Engineer: The target is a response regulator from an unclassified Mesorhizobium, possibly just one domain of it.

Target sequence: MIEDDLFIAMDVEYMVGECGCVPVGPVSNVEAGLSAVRQNDLDGAVLDVNLGDERVWPVADLLHEQGVPFILATGYSRVEVPERFKECQVLHKPLTEADLFAALDALGLARR

Starting minibinder sequence: SNFSFYLHGGNAIFFQRGGTSPRLPFMRRFRGLLVRYRVTAEEAKERFKRLSKARQKEILDAVERFDREVSAANFNRFADLVDAFLKN

Backbone model:
């Protein structure tokens, strides 16, 4: 359940906000995520990748198709990232502010 | 205009550049709690998982109320509950 992830989500929301970005719309499932990507002019995304959970990849595919940069966050060092995303930035949890800022900065999203 | 995401089975945060979220001052206060107790968000999550189901529900209800109505009063309830379990 996503309840135990609320602390991670709030901390990521804090970091994104300090970079001058605002979150876009609540989503509770993959379909809502796809809709948000289709219906909004997004500048970026942070996707939480769980081992064995393949639901994130359709969202990642749509972001890629739309030219929206994204970062993958994982709790494991051996996440199997599809070959088509091998050059995406991967951050390992626990996320630090320094690592997230550097990743956002590399994507051109952390400008003052 | 501004809100946050929670994906079932995995979290995704989508964002736009520019503007200011009405939630940001409260996210700063949340980060302040983590700093005060020298814990990461991951450690706070692990401590939360060890709480009784009744305490977990109290916290989840508080954050749901804050998500529905962004205000200091609603955030203070959540923050007090988090402060209490991080202190011990």
């Amino acid at each position: 359940m996503i309840e135990d992830d609320l602390f991670i989500a709030m901390d990521v929301e804090y970091m994104v906000g300090e970079c001058g970005c605002v979150p876009v719309g609540p989503v509770s499932n993959v379909e809502a995520g796809l809709s948000a990507v289709r219906q909004n002019d997004l500048d970026g995304a942070v996707l939480d990748v769980n081992l064995g959970d393949e639901r994130v990849w359709p969202v990642a595919d749509l972001l890629h198709e739309q030219g929206v940069p994204f970062i993958l966050a994982t709790g494991y060092s051996r996440v199997e990232v599809p070959e088509r995303f091998k050059e995406c930035q991967v951050l390992h949890k626990p996320l630090t502010e320094a690592d997230l800022f550097a990743a956002l900065d590399a994507l051109g999203l952390a400008r003052r | 205009s501004n809100f946050s995401f929670y994906l079932h089975g995995g979290n995704a945060i989508f964002f736009q550049r520019g503007g200011t979220s009405p939630r940001l001052p409260f996210m700063r206060r949340f980060r302040g709690l983590l700093v005060r107790y020298r814990v990461t968000a991951e450690e706070a999550k692990e401590r939360f998982k060890r709480l009784s189901k009744a305490r977990q529900k109290e916290i989840l209800d508080a954050v749901e109320r804050f998500d529905r109505e962004v205000s200091a009063a609603n955030f203070n309830r959540f923050a007090d509950l988090v402060d209490a379990f991080l202190k011990n």

Analyst: All structures and binding changes here are computed predictions, not experimental observations.

Engineer: Would Gly9→Ala with Lys45→Arg in the binder count as affinity-maturing?

Analyst: No, predicted affinity stays flat. The binder's loop residue 9 loses its backbone hydrogen bond to target Asn50. In helix 2, Arg45 keeps lysine's positive charge, its contact with target Asp4 and its salt bridge to Asp5. Neither edit is kept.

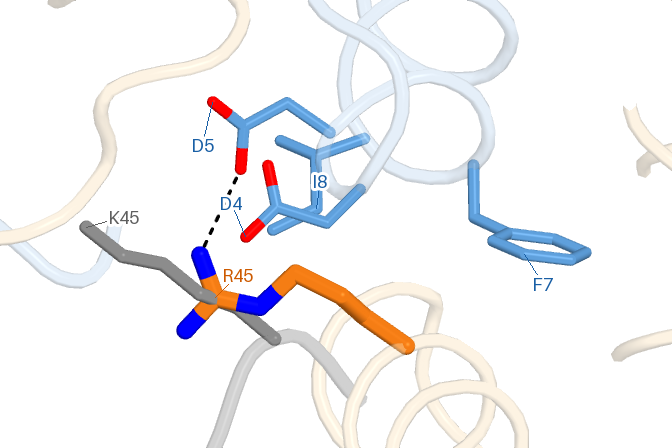
Lys45→Arg beside target Asp4, Asp5, Phe7 and Ile8, with the old side chain gray, the new one orange and target residues blue. In every panel, a dashed line is a polar contact in that particular model; the discussion ignores those that don't recur across predictions.

Engineer: Up, down or flat: how does Phe15→Glu with Lys45→Glu affect binding?

Analyst: Sharply down in the prediction, with no reliable bound structure. Binder Phe15, on the strand, normally nestles among target Val16, Cys21, Gly44, Ala45, Leu104 and Leu109. Glutamate would bring charge into that greasy site, while Glu45 would face the target's acidic Asp4 and Asp5. Either could be responsible.

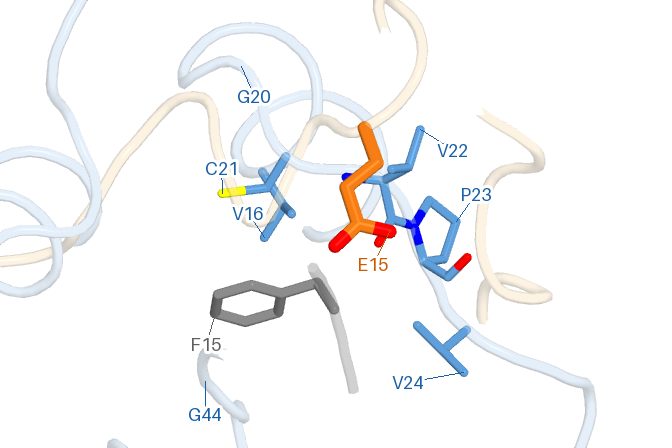
Phe15→Glu overlaid on the earlier pose, near target Val16, Cys21 and Gly44.

Engineer: If built, would the Phe3→Leu, Gly18→Pro mutant beat the parent sequence?

Analyst: Probably not; they are predicted to be even. Binder residue 3 trades contact with target Pro26 for Val27, and Pro18, lacking an amide hydrogen, loses glycine's backbone bond to target Gly20. These loop contacts seem dispensable, and the parent sequence stands.

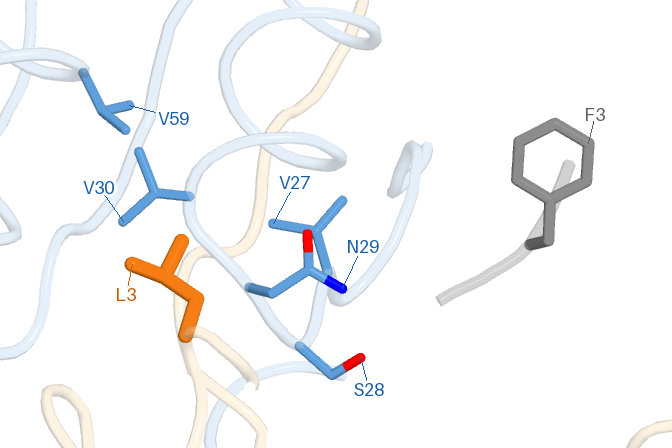
Phe3→Leu near target Val27, Ser28 and Asn29, with the old binder overlaid on the new pose.

Engineer: Does Ser4→Arg with Leu24→Gln weaken the interaction?

Analyst: No, it is predicted to tighten. The binder's loop Arg4 rests on target Pro26, which serine only grazed. In helix 1, Gln24 keeps leucine's contact with target Gly17 and adds hydrogen bonds to Glu18 and the Tyr14 backbone. An amide plausibly suits this polar spot, though either edit could supply the gain. Both enter the parent sequence.

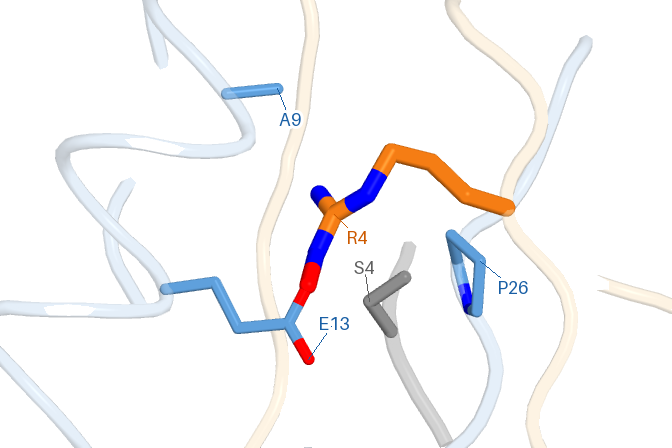
Ser4→Arg near target Ala9, Glu13 and Pro26, with the old binder overlaid on the new pose.

Engineer: Does Phe15→Asp with Arg31→Gly make the binder stick better?

Analyst: No, predicted binding is much worse, and no dependable pose emerges. Aspartate is short and charged, a poor substitute in binder Phe15's hydrophobic site. Glycine removes binder Arg31's salt bridge to target Asp11 and its packing on Tyr14, and may loosen helix 1. Their effects cannot be separated.

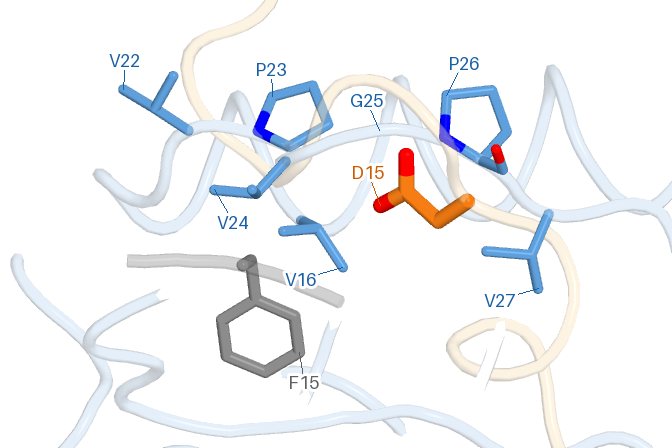
Phe15→Asp overlaid on the earlier pose, near target Val16, Val22 and Pro23.

Engineer: Would Phe3→Leu with Phe14→Leu mature affinity?

Analyst: No, modelled affinity holds level. On the binder's strand, Leu14 retains the backbone bond to target Val24 and packing on Leu42, but loses phenylalanine's reach to residues including Val37, Val59 and Leu63. Binder Leu3 and Phe5 settle against target Pro26, perhaps compensating. The parent sequence is unchanged.

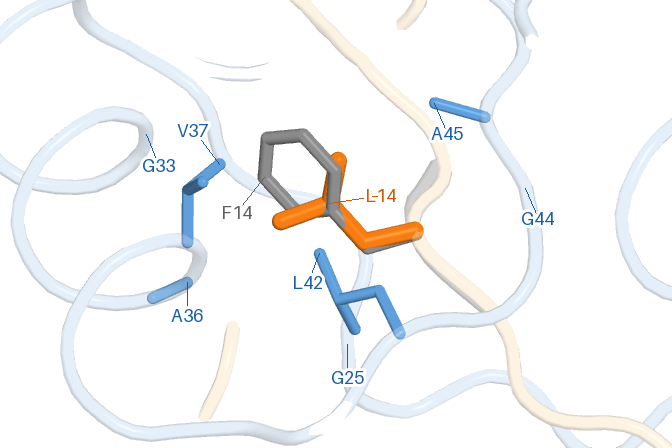
Phe14→Leu among target Gly33, Ala36, Val37, Leu42 and Ala45.

Engineer: Is binding up, down or flat with Arg23→Lys and Ala44→Phe?

Analyst: Down, by prediction. In the binder's helix 1, Lys23 loses arginine's salt bridge to target Glu13. In helix 2, Phe44 touches target Phe7 as alanine did, but binder Val82 loses that contact and other neighbours rearrange. Crowding, the missing bridge or both could explain the drop.

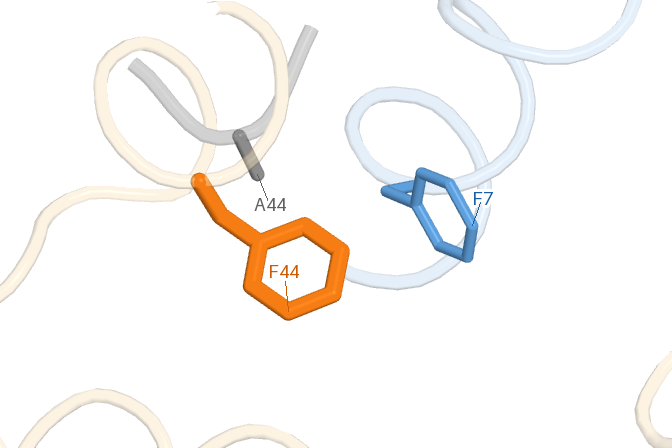
Ala44→Phe beside target Phe7.

Engineer: Would a Gly10→Glu, Gln16→Ile mutant outperform the parent sequence?

Analyst: Probably not; the prediction is a tie. Binder loop residue 10 only skims the target either way. On the strand, Ile16 loses glutamine's packing on target Val24 and its bonds to the Val22 and Asp41 backbones. The contacts don't explain why this costs so little. Neither edit is retained.

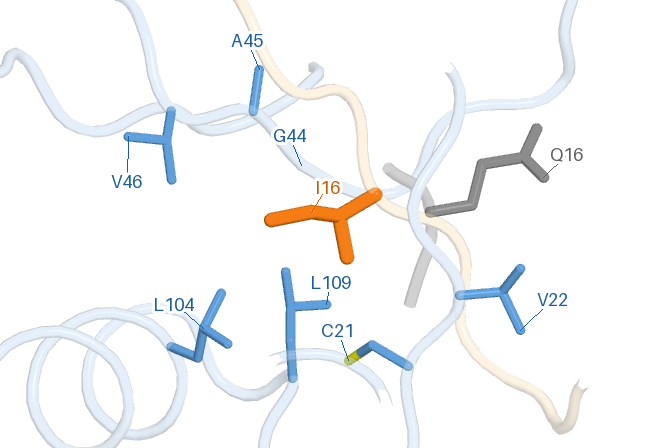
Gln16→Ile near target Cys21, Val22 and Gly44, with the old binder overlaid on the new pose.

Engineer: Do Phe5→Tyr and Leu7→Glu weaken the interaction?

Analyst: No, it is essentially unaffected in the prediction. Binder Tyr5 loses phenylalanine's backbone bond to target Val27 and its packing on Val27 and Ser28, while binder Tyr6 picks up target Asn29. Binder residue 7 has no lasting contact before or after. This loop appears adaptable, and the parent sequence stays.

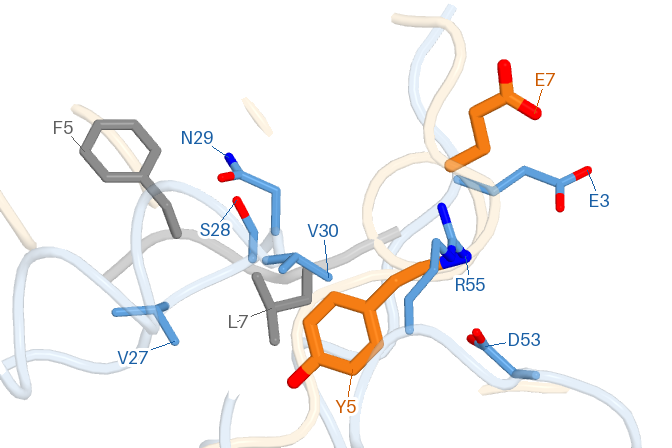
Phe5→Tyr and Leu7→Glu near target Val27, Ser28 and Asn29, with the old binder overlaid on the new pose.

Engineer: Does the binder hold on better with Phe14→Tyr and Gln16→Glu?

Analyst: No, predicted binding stays roughly where it was. Binder Tyr14 still lies against target Val37, Leu42, Ala45, Val59 and Leu63, though no longer Val27, Gly33 or Ala36. Binder Glu16 loses the bond to target Asp41's backbone. Both preserve their backbone pairing, which may explain the tolerance, but neither is adopted.

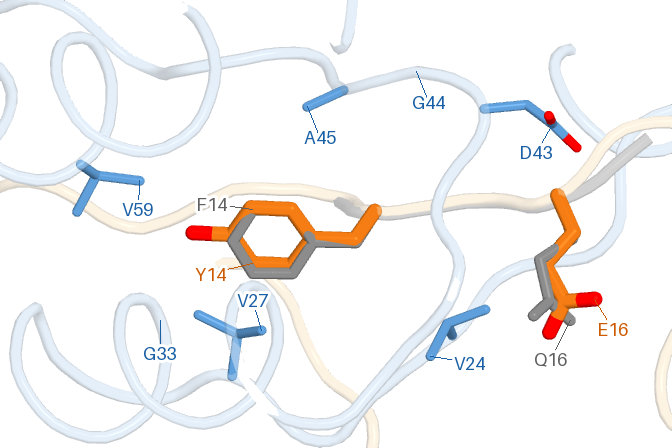
Phe14→Tyr and Gln16→Glu near target Val24, Asp43, Ala45 and Val59.

Engineer: Is Gln24→Asp with Lys45→Ile an affinity-maturing change?

Analyst: No, it erodes predicted affinity. Binder Asp24 loses glutamine's hydrogen bonds to target Tyr14 and Glu18, and its charge may repel Glu18. Binder Ile45 gains packing on target Phe7 and Ile8 but forfeits the Asp5 salt bridge. The added hydrophobic contact apparently cannot cover those polar losses.

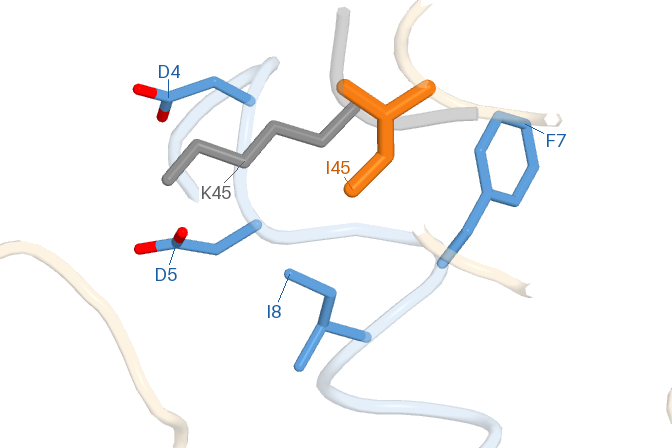
Lys45→Ile beside target Asp4, Asp5, Phe7 and Ile8.

Engineer: Up, down or flat for Ile13→Met with Arg50→Lys?

Analyst: Up, the prediction says. On the binder's strand, Met13 keeps the backbone bond to target Val46 and packing on Val12, and its longer, flexible chain also reaches Glu13, Pro23 and Pro26. Binder Ala12 gains a backbone bond to target Val27. Binder residue 50 has no steady contact either way, so methionine is the likelier contributor, though it is not isolated. Both edits join the parent sequence.

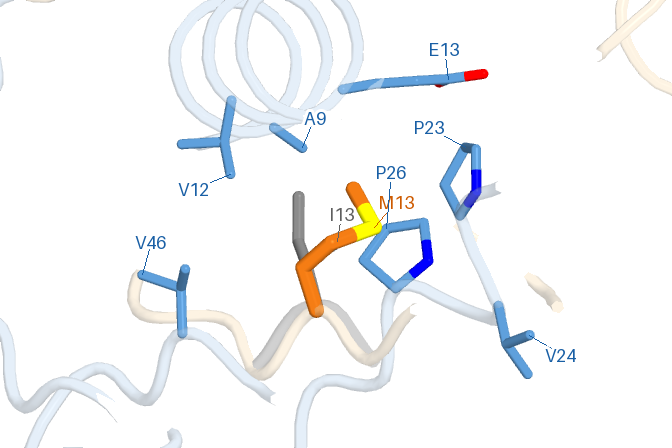
Ile13→Met among target Val12, Glu13, Pro23, Pro26 and Val46.

Engineer: Would a mutant with Arg4→Pro and Lys49→Arg beat the parent sequence?

Analyst: Most likely, yes, going by the prediction. In the binder's helix 2, Arg49 adds a salt bridge to target Asp4, which lysine merely rested against. Binder Arg4 only brushes target Glu3 in the parent sequence, and Pro4 makes no persistent contact. The bridge is a plausible cause, although proline could also stiffen the loop. Both are carried forward.

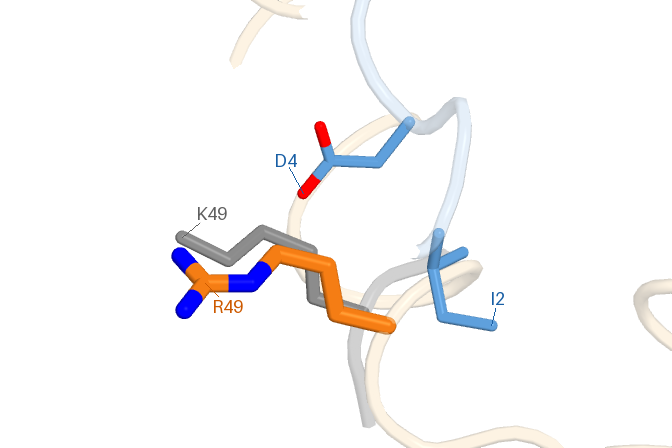
Lys49→Arg beside target Ile2 and Asp4.

Engineer: Does Ala12→Tyr with Gln24→His weaken the interaction?

Analyst: Yes, it is predicted to weaken greatly. Binder Tyr12 keeps the backbone bond to target Val27 and swaps Leu51 for contacts including Leu47, Val56 and Val59. Binder His24 still bonds to target Glu18 but loses the Tyr14 backbone bond. The contacts don't readily explain so large a fall; the bulky rings may strain the fit.

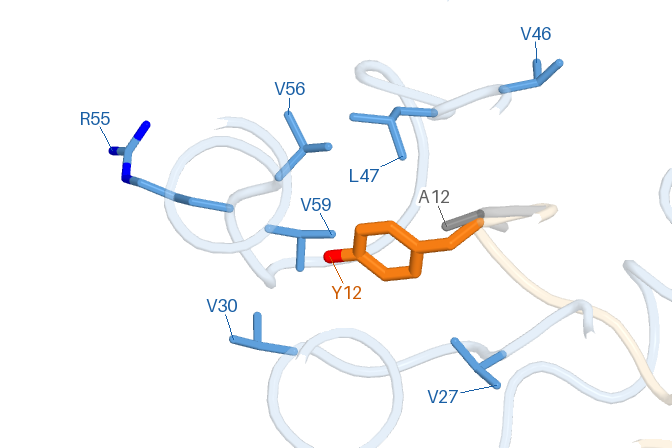
Ala12→Tyr among target Val27, Leu47, Val56 and Val59.

Engineer: Do Phe15→Lys and Lys45→Met improve the binder's grip?

Analyst: No, computed binding is far worse, and the binder shifts position. Its Lys15 abandons phenylalanine's hydrophobic site and pairs with target Val22 instead of Asp43 and Gly44, suggesting that the strand slips. Binder Met45 lies along target Asp4 to Ile8 without the Asp5 salt bridge. Positive charge at binder position 15 looks no more welcome than negative.

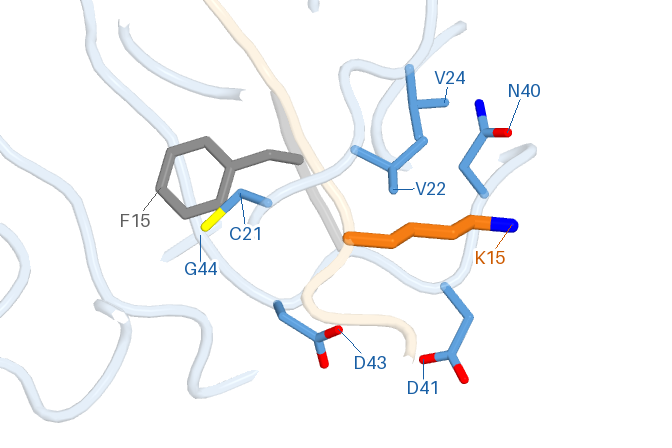
Phe15→Lys near target Val22, Val24, Asp43 and Gly44.

Engineer: Would Met13→Ile with Ala44→Val mature affinity?

Analyst: No, expected affinity is flat. Binder Ile13 keeps the backbone bond to target Val46, but its packing shrinks to Pro23. Binder Val44 touches target Phe7 as alanine does. Reversing the methionine edit costs little in this pairing, which tempers the case for it, though it remains in the unchanged parent sequence.

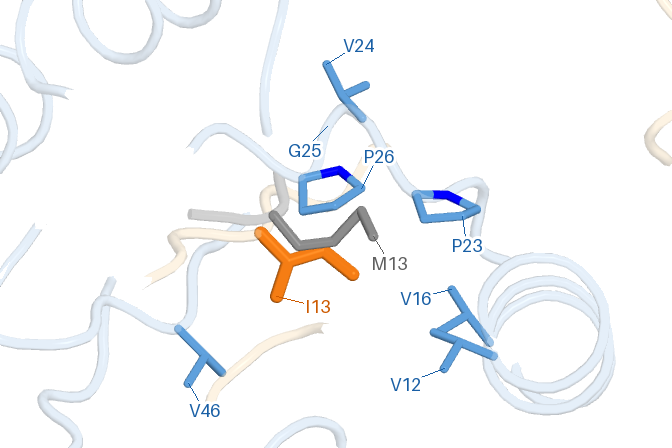
Met13→Ile near target Val12, Pro23, Pro26 and Val46.

Engineer: Does binding go up, down or stay flat with Arg23→Glu and Phe30→Leu?

Analyst: Far down in the model, which finds no trustworthy placement. Both edits are in the binder's helix 1. Glu23 replaces the salt-bridge partner of target Glu13 with a like charge, and Leu30 removes the ring covering target Phe7, Met10 and Asp11. Repulsion and poorer packing are both plausible.

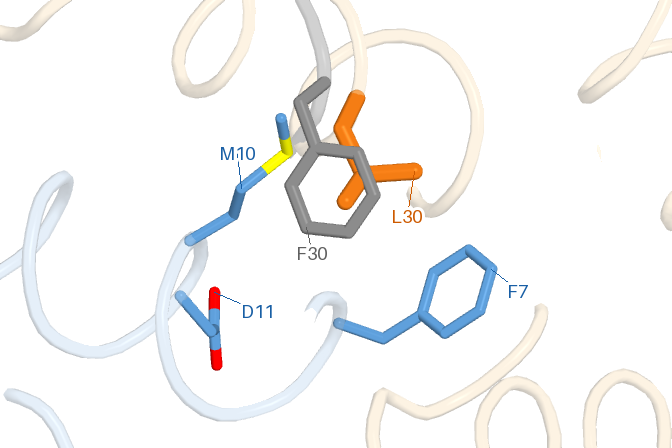
Phe30→Leu overlaid on the earlier pose, beside target Phe7, Met10 and Asp11.

Engineer: If built, would the Pro4→Ser, Gln24→Asp mutant beat the parent sequence?

Analyst: Probably not; it is predicted to fall far short. Binder residue 4 stays clear of the target, while Asp24 loses glutamine's hold on target Tyr14, Gly17 and Glu18. The pose moves, and binder Met13 leaves target Glu13 and Pro23. Both mutants containing Asp24 fare badly, which points to the aspartate, though losing proline may contribute.

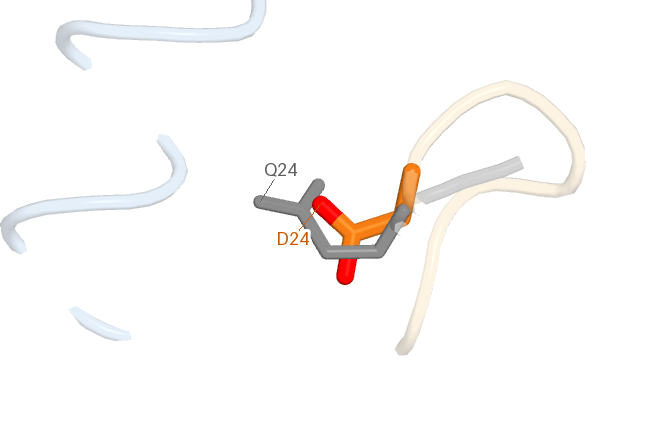
Gln24→Asp with the old binder overlaid on the new pose and no target residue close enough to draw.

Engineer: Which design is best overall?

Analyst: The one carrying Ser4→Pro, Ile13→Met, Leu24→Gln, Lys49→Arg and Arg50→Lys relative to the start. It is predicted to bind far better than the starting design, with a confidently modelled interface.

Final sequence: SNFPFYLHGGNAMFFQRGGTSPRQPFMRRFRGLLVRYRVTAEEAKERFRKLSKARQKEILDAVERFDREVSAANFNRFADLVDAFLKN

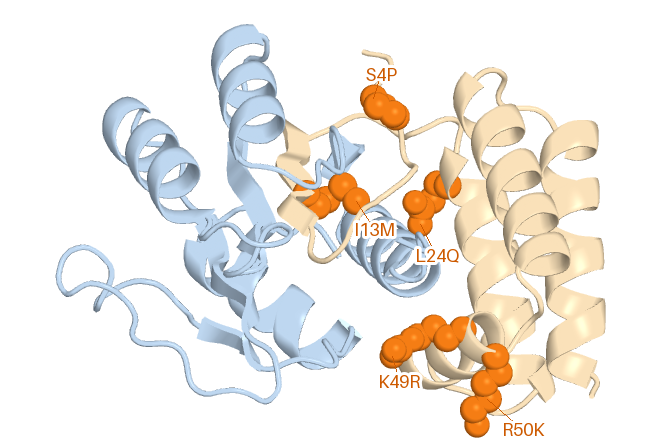
The whole final complex, with the target pale blue, the binder pale orange and side chains differing from the start as orange spheres.

Engineer: What does this target want from a binder?

Analyst: The predictions favor a strand, binder residues 11 to 17, whose backbone pairs with target Val22, Val24, Val27 and the stretch from Asp43 to Asp48. Its central side chains should be largely hydrophobic: methionine or isoleucine at 13, phenylalanine, tyrosine or leucine at 14, and phenylalanine at 15.

They also favor helices that cover the target's Phe7, Met10 and Tyr14, using binder Met27, Phe30, Phe78, Val82 and Phe85, with alanine or valine at 44. Around that patch, binder Arg23, Arg28, Arg31, Lys45 and Arg49 meet target Glu13, Glu18, Asp11, Asp5 and Asp4 respectively, while binder Gln24 supplies neutral hydrogen bonding. Arginine also serves at 45, and the binder's opening loop tolerates considerable variation.

The predictions disfavor charge at binder position 15, acids at 23, 24 or 45, losing the positive charge at 45, and large rings at 12 or 44. Every mutant pairs edits, so each single-position preference remains an inference.